Single and paired replacements in a minibinder for a hexapeptide repeat transferase

The target is a transferase family hexapeptide repeat protein from Solirubrobacter.

Target sequence: MFNRRRVSKGPEARVHPTARIEVARGARVVLGRGAVLGPDARISALGGTVKVGAGARLGERVIVVSHAGVEIGEGALIGDWSAIEGAAPTFADPERPIAEQPQTRALVRIGAGATVGVHAVIGAGATIPAGASVAPYAVVRDATSRS

Starting minibinder, the first current lead: MEYRFNILSEKILSILNKDTKDAVQFELDKDGKVIEVQTRFKGKEPKTYKLKGDQDEELSKIVDDETLSLIKEFTEDYMNGTLKIKID

Computed backbone of the complex, before any changes:
Amino acid sequence: MFNRRRVSKGPEARVHPTARIEVARGARVVLGRGAVLGPDARISALGGTVKVGAGARLGERVIVVSHAGVEIGEGALIGDWSAIEGAAPTFADPERPIAEQPQTRALVRIGAGATVGVHAVIGAGATIPAGASVAPYAVVRDATSRS
Amino acid sequence: MEYRFNILSEKILSILNKDTKDAVQFELDKDGKVIEVQTRFKGKEPKTYKLKGDQDEELSKIVDDETLSLIKEFTEDYMNGTLKIKID
């Protein structure tokens, strides 16, 4: 079992022993130089590429789910317990369970040097500008990602 | 109390108490059974619990009755589609 071609780790990248990385067929994870995944962090690359920029840090128990890509810029800090969603369920058919609704799948971009506070949710299609700060416990969504 | 309900993936749901900042994050199997819970409770170390048997009995030892009820209600809405809970 040596399918490490779907995960690329740059020099000095640090993946905590309890972190989990899942990479589906056709997806990729790229960890830049000195990128850090904290304890119990999860990356699920189910489509597209999850790119963690050089020196970026995912805190403890951060969840990243990608269906259309997730880009985390250089030096970005993702606070503990925060989630980056690559897909949002729609609620278009009230006769169907939420789990069976079509999903909006869109790239999430977190700019270089951005700071995401603890327990935040960054939804599909959202872009956090470089250097911006997302407050703890915030839910940030692209205005058009849920209809 | 006010809660934030989020769907983090097709199998991971979360509930945040907006007043206390207590939170649970839980993973469902394909049948909607809770197989993992991660907790972040004020004054306690965050913990991960893997559930193996009777989930109601195991959950009652991890979360209070109100939170257990919310987990079950959110899961029911998610799996079976009444859409009674507002998802953030």

Every structure and every binding outcome below is computed by a model; none has been measured in the laboratory.

1. The first variant carries p.Asn6His, on the binder's strand 1. It is predicted to destabilize the complex strongly, so the current lead keeps Asn6. That asparagine only lightly touches target Val121, Val139 and Arg141, and the model places no reliable contacts for His6. The larger ring may simply fit poorly here.

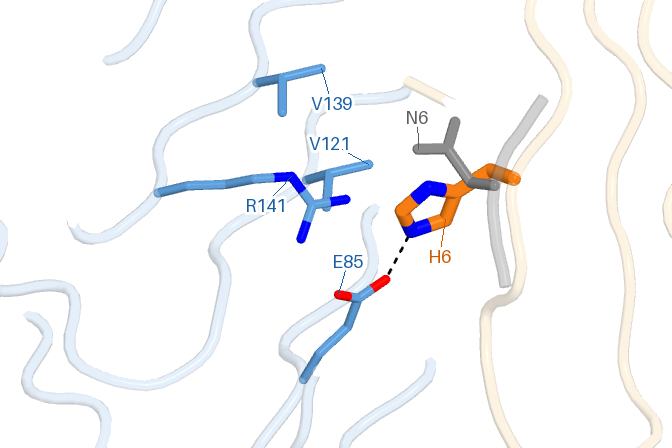
Close-up of p.Asn6His, with the old side chain in gray, the new one in orange, and target residues Glu85, Val121, Val139 and Arg141 in blue. Here and below, any dashes link polar atoms that lie close in one sampled model; some don't hold up in repeat predictions, and the text doesn't count them.

2. This variant pairs p.Ala23Asn on strand 3 with p.Asp77Tyr on helix 2. By the model it is much less likely to bind, and neither replacement is kept. In the current lead, Ala23 sits against target His119, while Asp77 makes slight contact with target Ile98. Neither new side chain is placed with confidence. Asparagine is bulkier and more polar than alanine, which may hurt at position 23, but the pair cannot be separated.

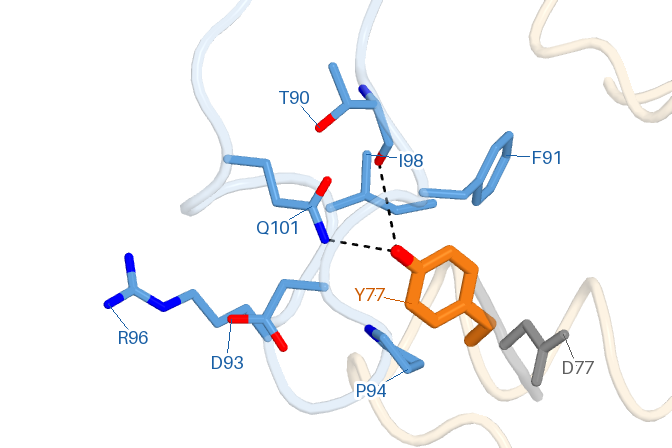
Close-up of p.Asp77Tyr, with target residues including Phe91, Pro94, Arg96 and Ile98.

3. Here p.Ile12Gln on strand 2 is combined with p.Asp77Met on helix 2. The result is a large predicted loss, and the current lead stands. Ile12 packs against target Ile63, a greasy pairing that a polar glutamine probably serves less well. Asp77 has only its light touch on Ile98 to lose. The model gives no dependable contacts for either newcomer.

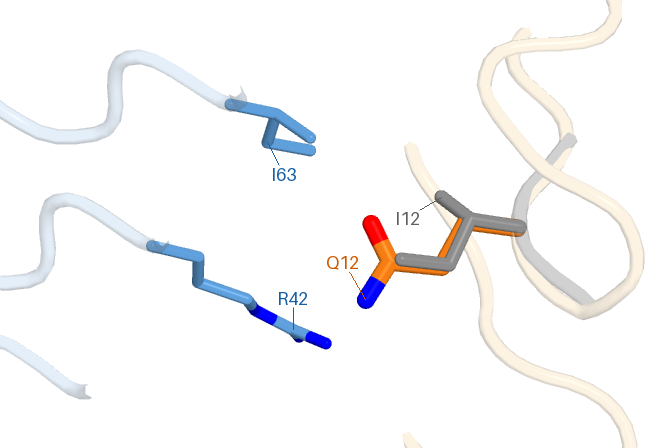
Close-up of p.Ile12Gln, laid onto the earlier design's pose, with target residues Arg42 and Ile63.

4. A single replacement follows, p.Thr39Leu on strand 4. The model expects it to destabilize the complex strongly, and Thr39 stays. The threonine merely brushes target Trp81, and Leu39 has no trustworthy placement. So small a contact does not explain so large a drop.

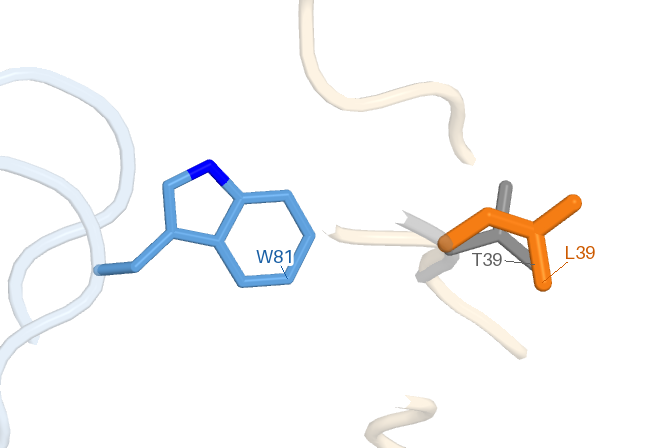
Close-up of p.Thr39Leu, laid onto the earlier design's pose, with target residue Trp81.

5. This variant joins p.Lys21Ile on strand 3 to p.Ile87Gln in the C-terminal loop. It is far less likely to bind, by the model, and is set aside. Lys21 lies against target Tyr137; Ile87 packs on target Phe91, and its backbone hydrogen-bonds to target Arg146. Neither set of contacts is confidently retained. Losing a positive charge beside an aromatic ring may contribute, though the two replacements are not tested apart.

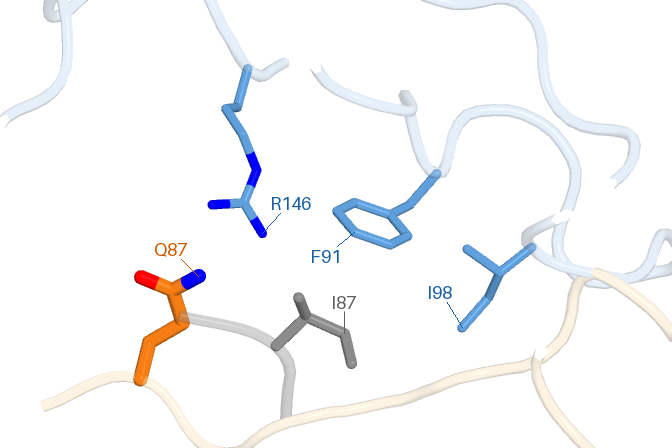
Close-up of p.Ile87Gln, laid onto the earlier design's pose, with target residues Phe91, Ile98 and Arg146.

6. Two charged residues give way together: p.Glu27Met on strand 3 and p.Arg40Val on strand 4. A large predicted loss results, and both original residues remain. Glu27 forms a salt bridge with target Arg42, which methionine, being uncharged, cannot make. Arg40 packs on target Trp81 and hydrogen-bonds to target Tyr137, and valine cannot replace that hydrogen bond with its side chain. How the cost divides between the two is unknown.

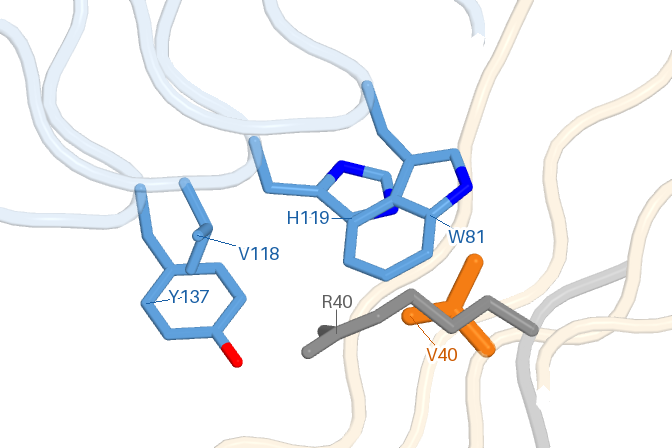
Close-up of p.Arg40Val, with target residues Trp81, Val118, His119 and Tyr137.

7. The next variant has p.Ile7Trp on strand 1 and p.Ile87Leu in the C-terminal loop. It is predicted to destabilize the complex strongly, leaving the current lead in place. Ile7 grazes target Glu85, Pro89 and Ile98, and the much larger tryptophan may be hard to accommodate there. Leu87 is close to isoleucine in size and greasiness, yet its contacts with Phe91 and Arg146 are not reliably predicted either.

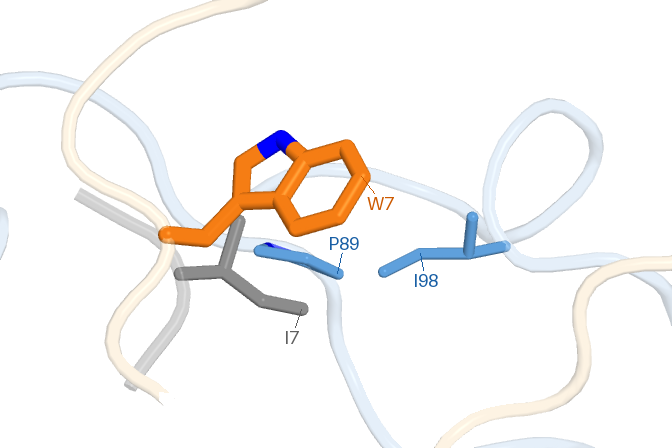
Close-up of p.Ile7Trp, with target residues Pro89 and Ile98.

8. Strand 1 receives p.Leu8Asn while strand 3 receives p.Lys21Phe. The model rates this variant much less likely to bind, and neither change is carried forward. Leu8 packs on target Ala83, and Lys21 on target Tyr137. Both new side chains lack a confident position. A polar asparagine is a plausible misfit against alanine, but Phe21 may share the cost.

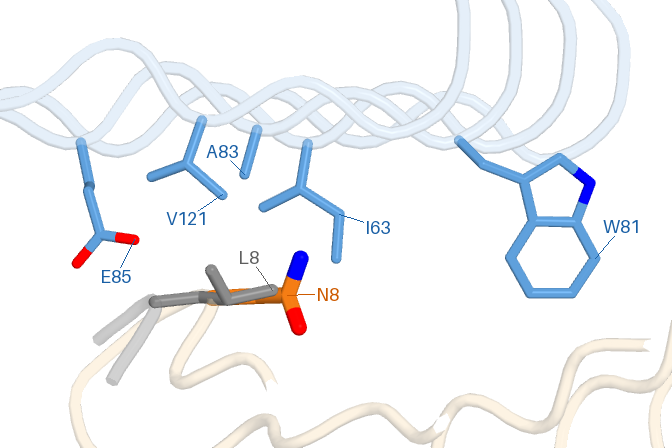
Close-up of p.Leu8Asn, with target residues including Ile63, Trp81, Ala83 and Val121.

9. Now p.Lys21Phe is paired with p.Asn80Met, on helix 2. Again there is a large predicted loss, and the current lead is unchanged. This time the contacts are resolved: Phe21 still packs on target Tyr137, and Met80 touches target Pro97 as slightly as Asn80 does. Elsewhere, the binder's Leu83 loses its packing on target Phe91. That loss may matter, but the contacts do not fully account for the size of the drop.

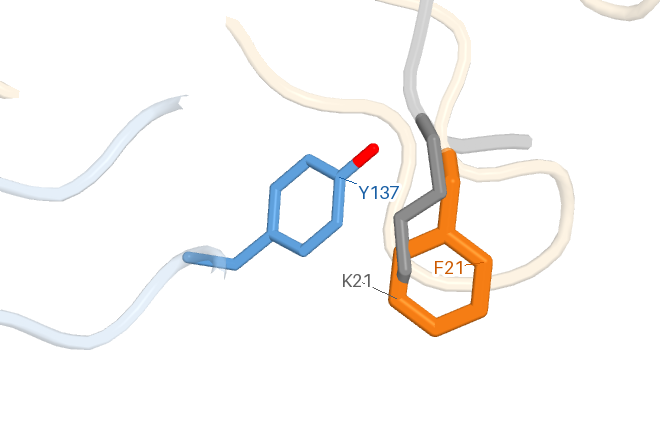
Close-up of p.Lys21Phe, with target residue Tyr137.

10. In a loop, p.Pro46Ser is tried alone. The model sees essentially no change, and Pro46 is retained. Proline packs on target Trp81; serine has only loose contact with that tryptophan and with target Glu60 and Arg61. The firmer packing therefore seems to be worth little at this position.

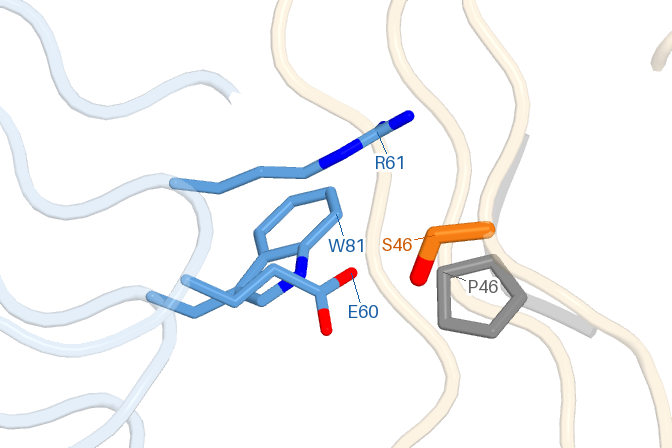
Close-up of p.Pro46Ser, with target residues Glu60, Arg61 and Trp81.

11. On strand 3, p.Gln25Asn is made alone. It is predicted to stabilize the complex, and Asn25 enters the current lead. Gln25 packs on target Ile63, whereas the shorter Asn25 packs on target Trp81 instead. Exchanging an aliphatic neighbor for an aromatic one may suit a polar amide better.

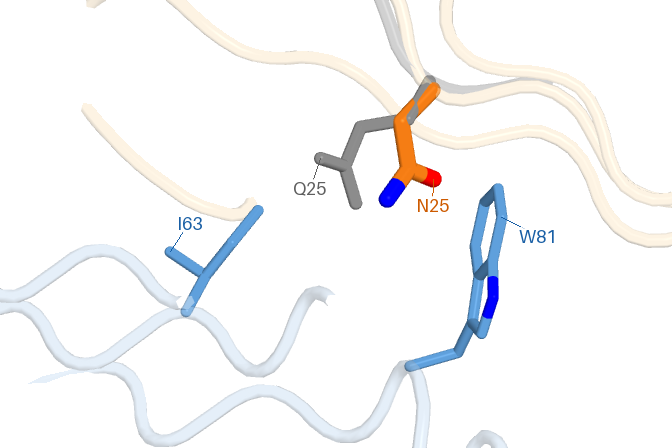
Close-up of p.Gln25Asn, with target residues Ile63 and Trp81.

12. With Asn25 in place, p.Leu16Ala on strand 2 is tested by itself. A large predicted loss follows, and Leu16 stays. Leucine packs on target Tyr137, and the model finds no confident arrangement for alanine. The smaller side chain probably covers too little of the tyrosine.

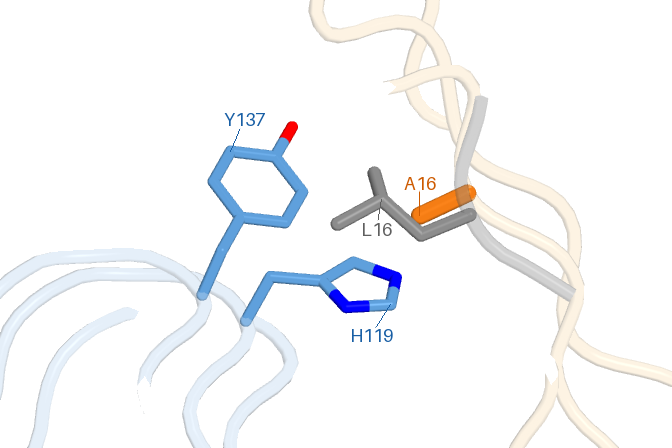
Close-up of p.Leu16Ala, with target residues His119 and Tyr137.

13. Position 8 on strand 1 is revisited with p.Leu8Val alone. By the model, this variant is much less likely to bind, so leucine remains. The shorter valine leaves target Ala83 and packs on target Ile63. The binder's Lys11 also no longer sits close to the like-charged target Arg42, which should help if anything. Reduced bulk is the likelier reason for the loss.

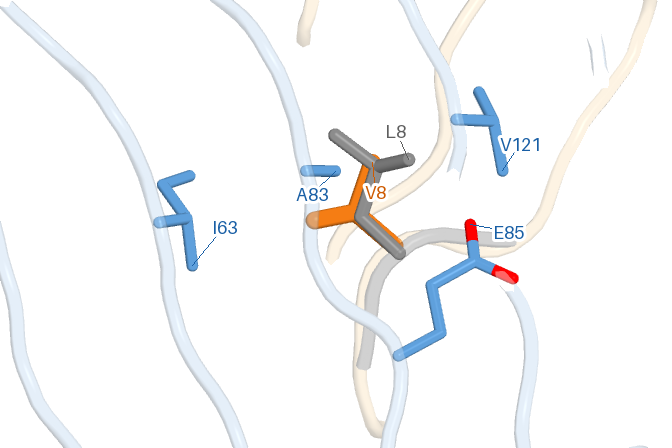
Close-up of p.Leu8Val, with target residues Ile63, Ala83, Glu85 and Val121.

14. This variant combines p.Leu8Lys with p.Lys11Asp, in the loop after strand 1. It is predicted to destabilize the complex strongly, and the current lead holds. On paper, Asp11 swaps a like-charge clash with target Arg42 for an attraction, but no such contact is confidently predicted. Lys8 puts a charge where leucine packs on Ala83, a probable penalty, although the pair is not split.

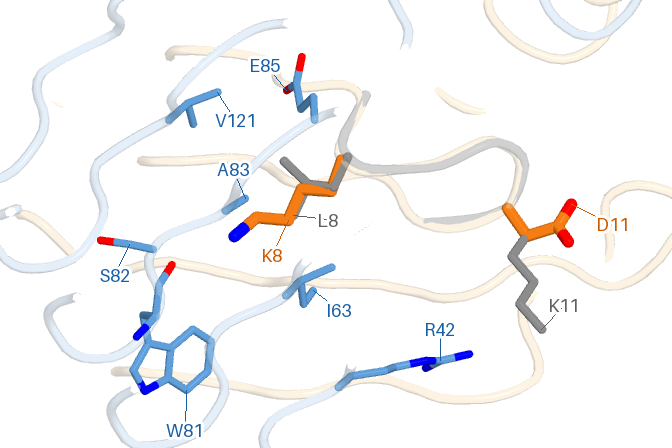
Close-up of p.Leu8Lys and p.Lys11Asp, laid onto the earlier design's pose, with target residues including Arg42, Ile63, Ala83 and Val121.

15. Strand 1 now takes p.Asn6Ser as a lone replacement. It is less likely to bind, by the model, and Asn6 is kept. Asparagine lightly touches target Glu85, Val121, Val139 and Arg141; the smaller serine reaches only Val121. Leu8 gains packing on target Ile63 and Gln38 on target Arg61, but these gains do not make up the difference.

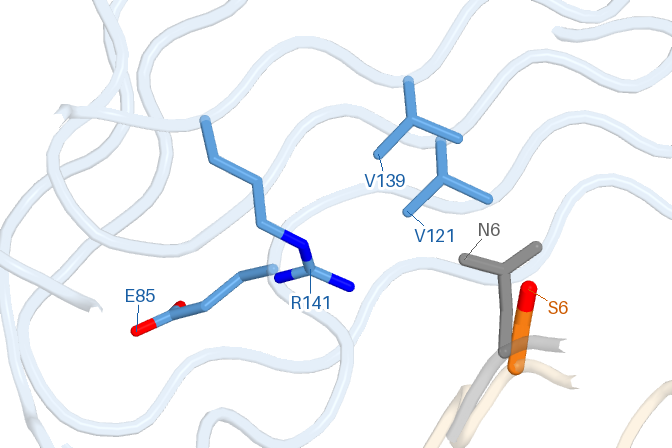
Close-up of p.Asn6Ser, with target residues Glu85, Val121, Val139 and Arg141.

16. At the end of helix 2 and just beyond it, p.Tyr78Gly is combined with p.Gly81Ala. The outcome is a large predicted loss, and neither is adopted. Tyr78 packs on target Ile98 and Ala99 and shares backbone hydrogen bonds with both; Gly78 holds no steady contact. Gly81's slight touches on target Pro97 and Ile98 also disappear, while Ala23 gains packing on Trp81. Loss of the large aromatic side chain is the likeliest main cause, though Ala81 may add to it.

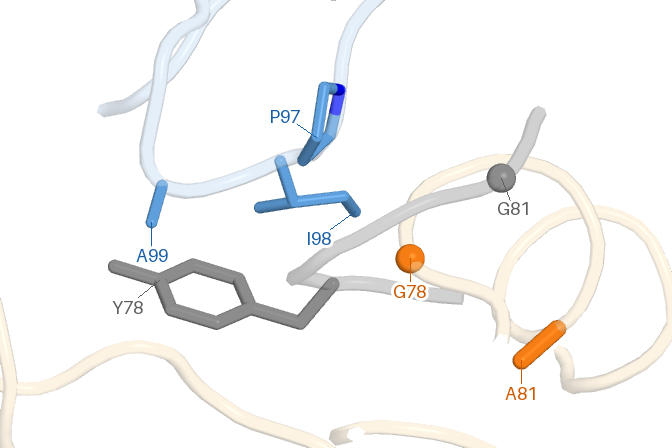
Close-up of p.Tyr78Gly and p.Gly81Ala, with target residues Pro97, Ile98 and Ala99.

17. Two loop positions change together, p.Glu10Arg and p.Asp88Phe. The variant is predicted to destabilize the complex, and the current lead is unaltered. Arg10 replaces a faint contact with target His67 by hydrogen bonds to the backbone of target Ala99 and Gln101 and packing on Gln103. Phe88, however, loses the hydrogen bond that the backbone of Asp88 makes to target Arg141. That loss may outweigh the new contacts.

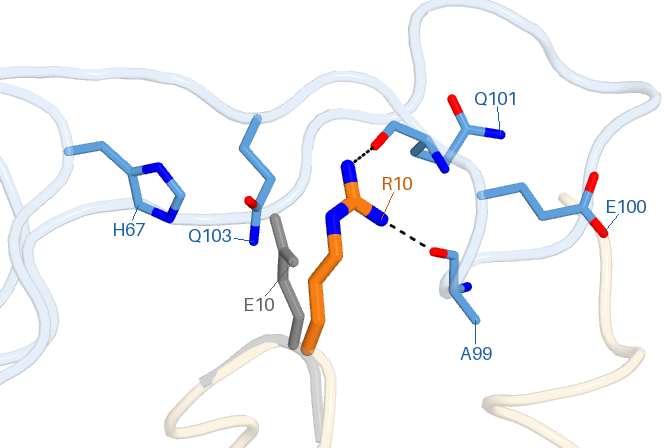
Close-up of p.Glu10Arg, with target residues including His67, Ala99, Gln101 and Gln103.

18. This variant carries p.Arg40Asp on strand 4 and p.Asp88Gln at the C-terminus. It is more likely to bind, by the model, and both replacements join the current lead. Asp40 keeps the packing on target Trp81 and His119 and adds a hydrogen bond to His119, a reasonable partner for an acid. Gln88 preserves the backbone hydrogen bond to Arg141, and Gln38 gains packing on Arg61. The share due to each replacement is unresolved.

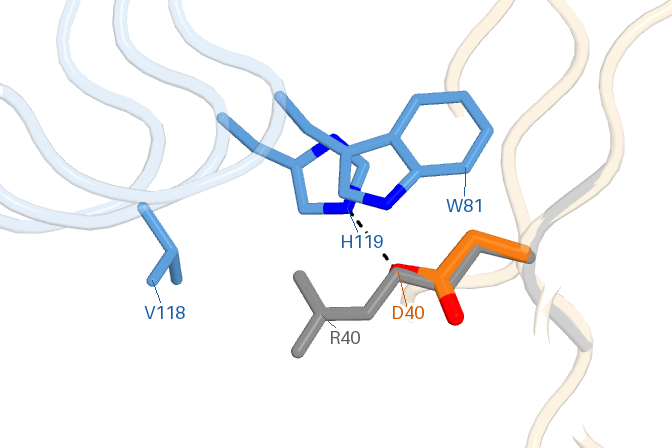
Close-up of p.Arg40Asp, with target residues Trp81, Val118 and His119.

The best design overall is therefore the starting minibinder with p.Gln25Asn, p.Arg40Asp and p.Asp88Gln, and the model predicts a large gain over the start.

Final sequence: MEYRFNILSEKILSILNKDTKDAVNFELDKDGKVIEVQTDFKGKEPKTYKLKGDQDEELSKIVDDETLSLIKEFTEDYMNGTLKIKIQ

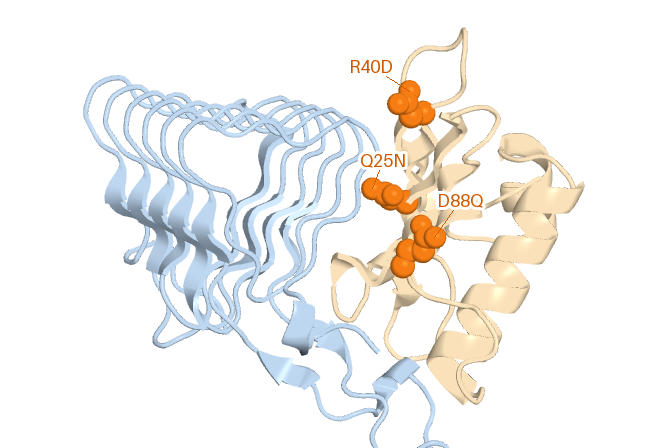
The whole final complex, with the target in pale blue, the binder in pale orange, and the side chains that differ from the start as orange spheres.

What the predictions favor for this target is a binder that keeps its greasy contacts well filled. Leucine is favored at 8, against Ala83, and at 16, against Tyr137; shortening either one alone is costly. Ile12 beside Ile63 and Tyr78 beside Ile98 and Ala99 look similarly important, but were changed only in pairs. Asparagine suits position 6 better than histidine or serine, and Thr39 is best left alone, for reasons the contacts do not show.

Around the target's arginines, acids are the natural match: Glu27 pairs with Arg42 and Glu36 with Arg20, though Glu36 was never varied and Glu27 only in a pair. Near Trp81, small polar residues do well, with Asn25 favored on its own and Asp40 favored alongside Gln88. Position 46 tolerates serine. Lysine at 21 is the cautious choice, since every variant replacing it lost, always with a second change. At the C-terminus, the backbone contact with Arg141 seems worth preserving. The main things to avoid are polar or shortened side chains at the greasy positions and the loss of acids that face arginines.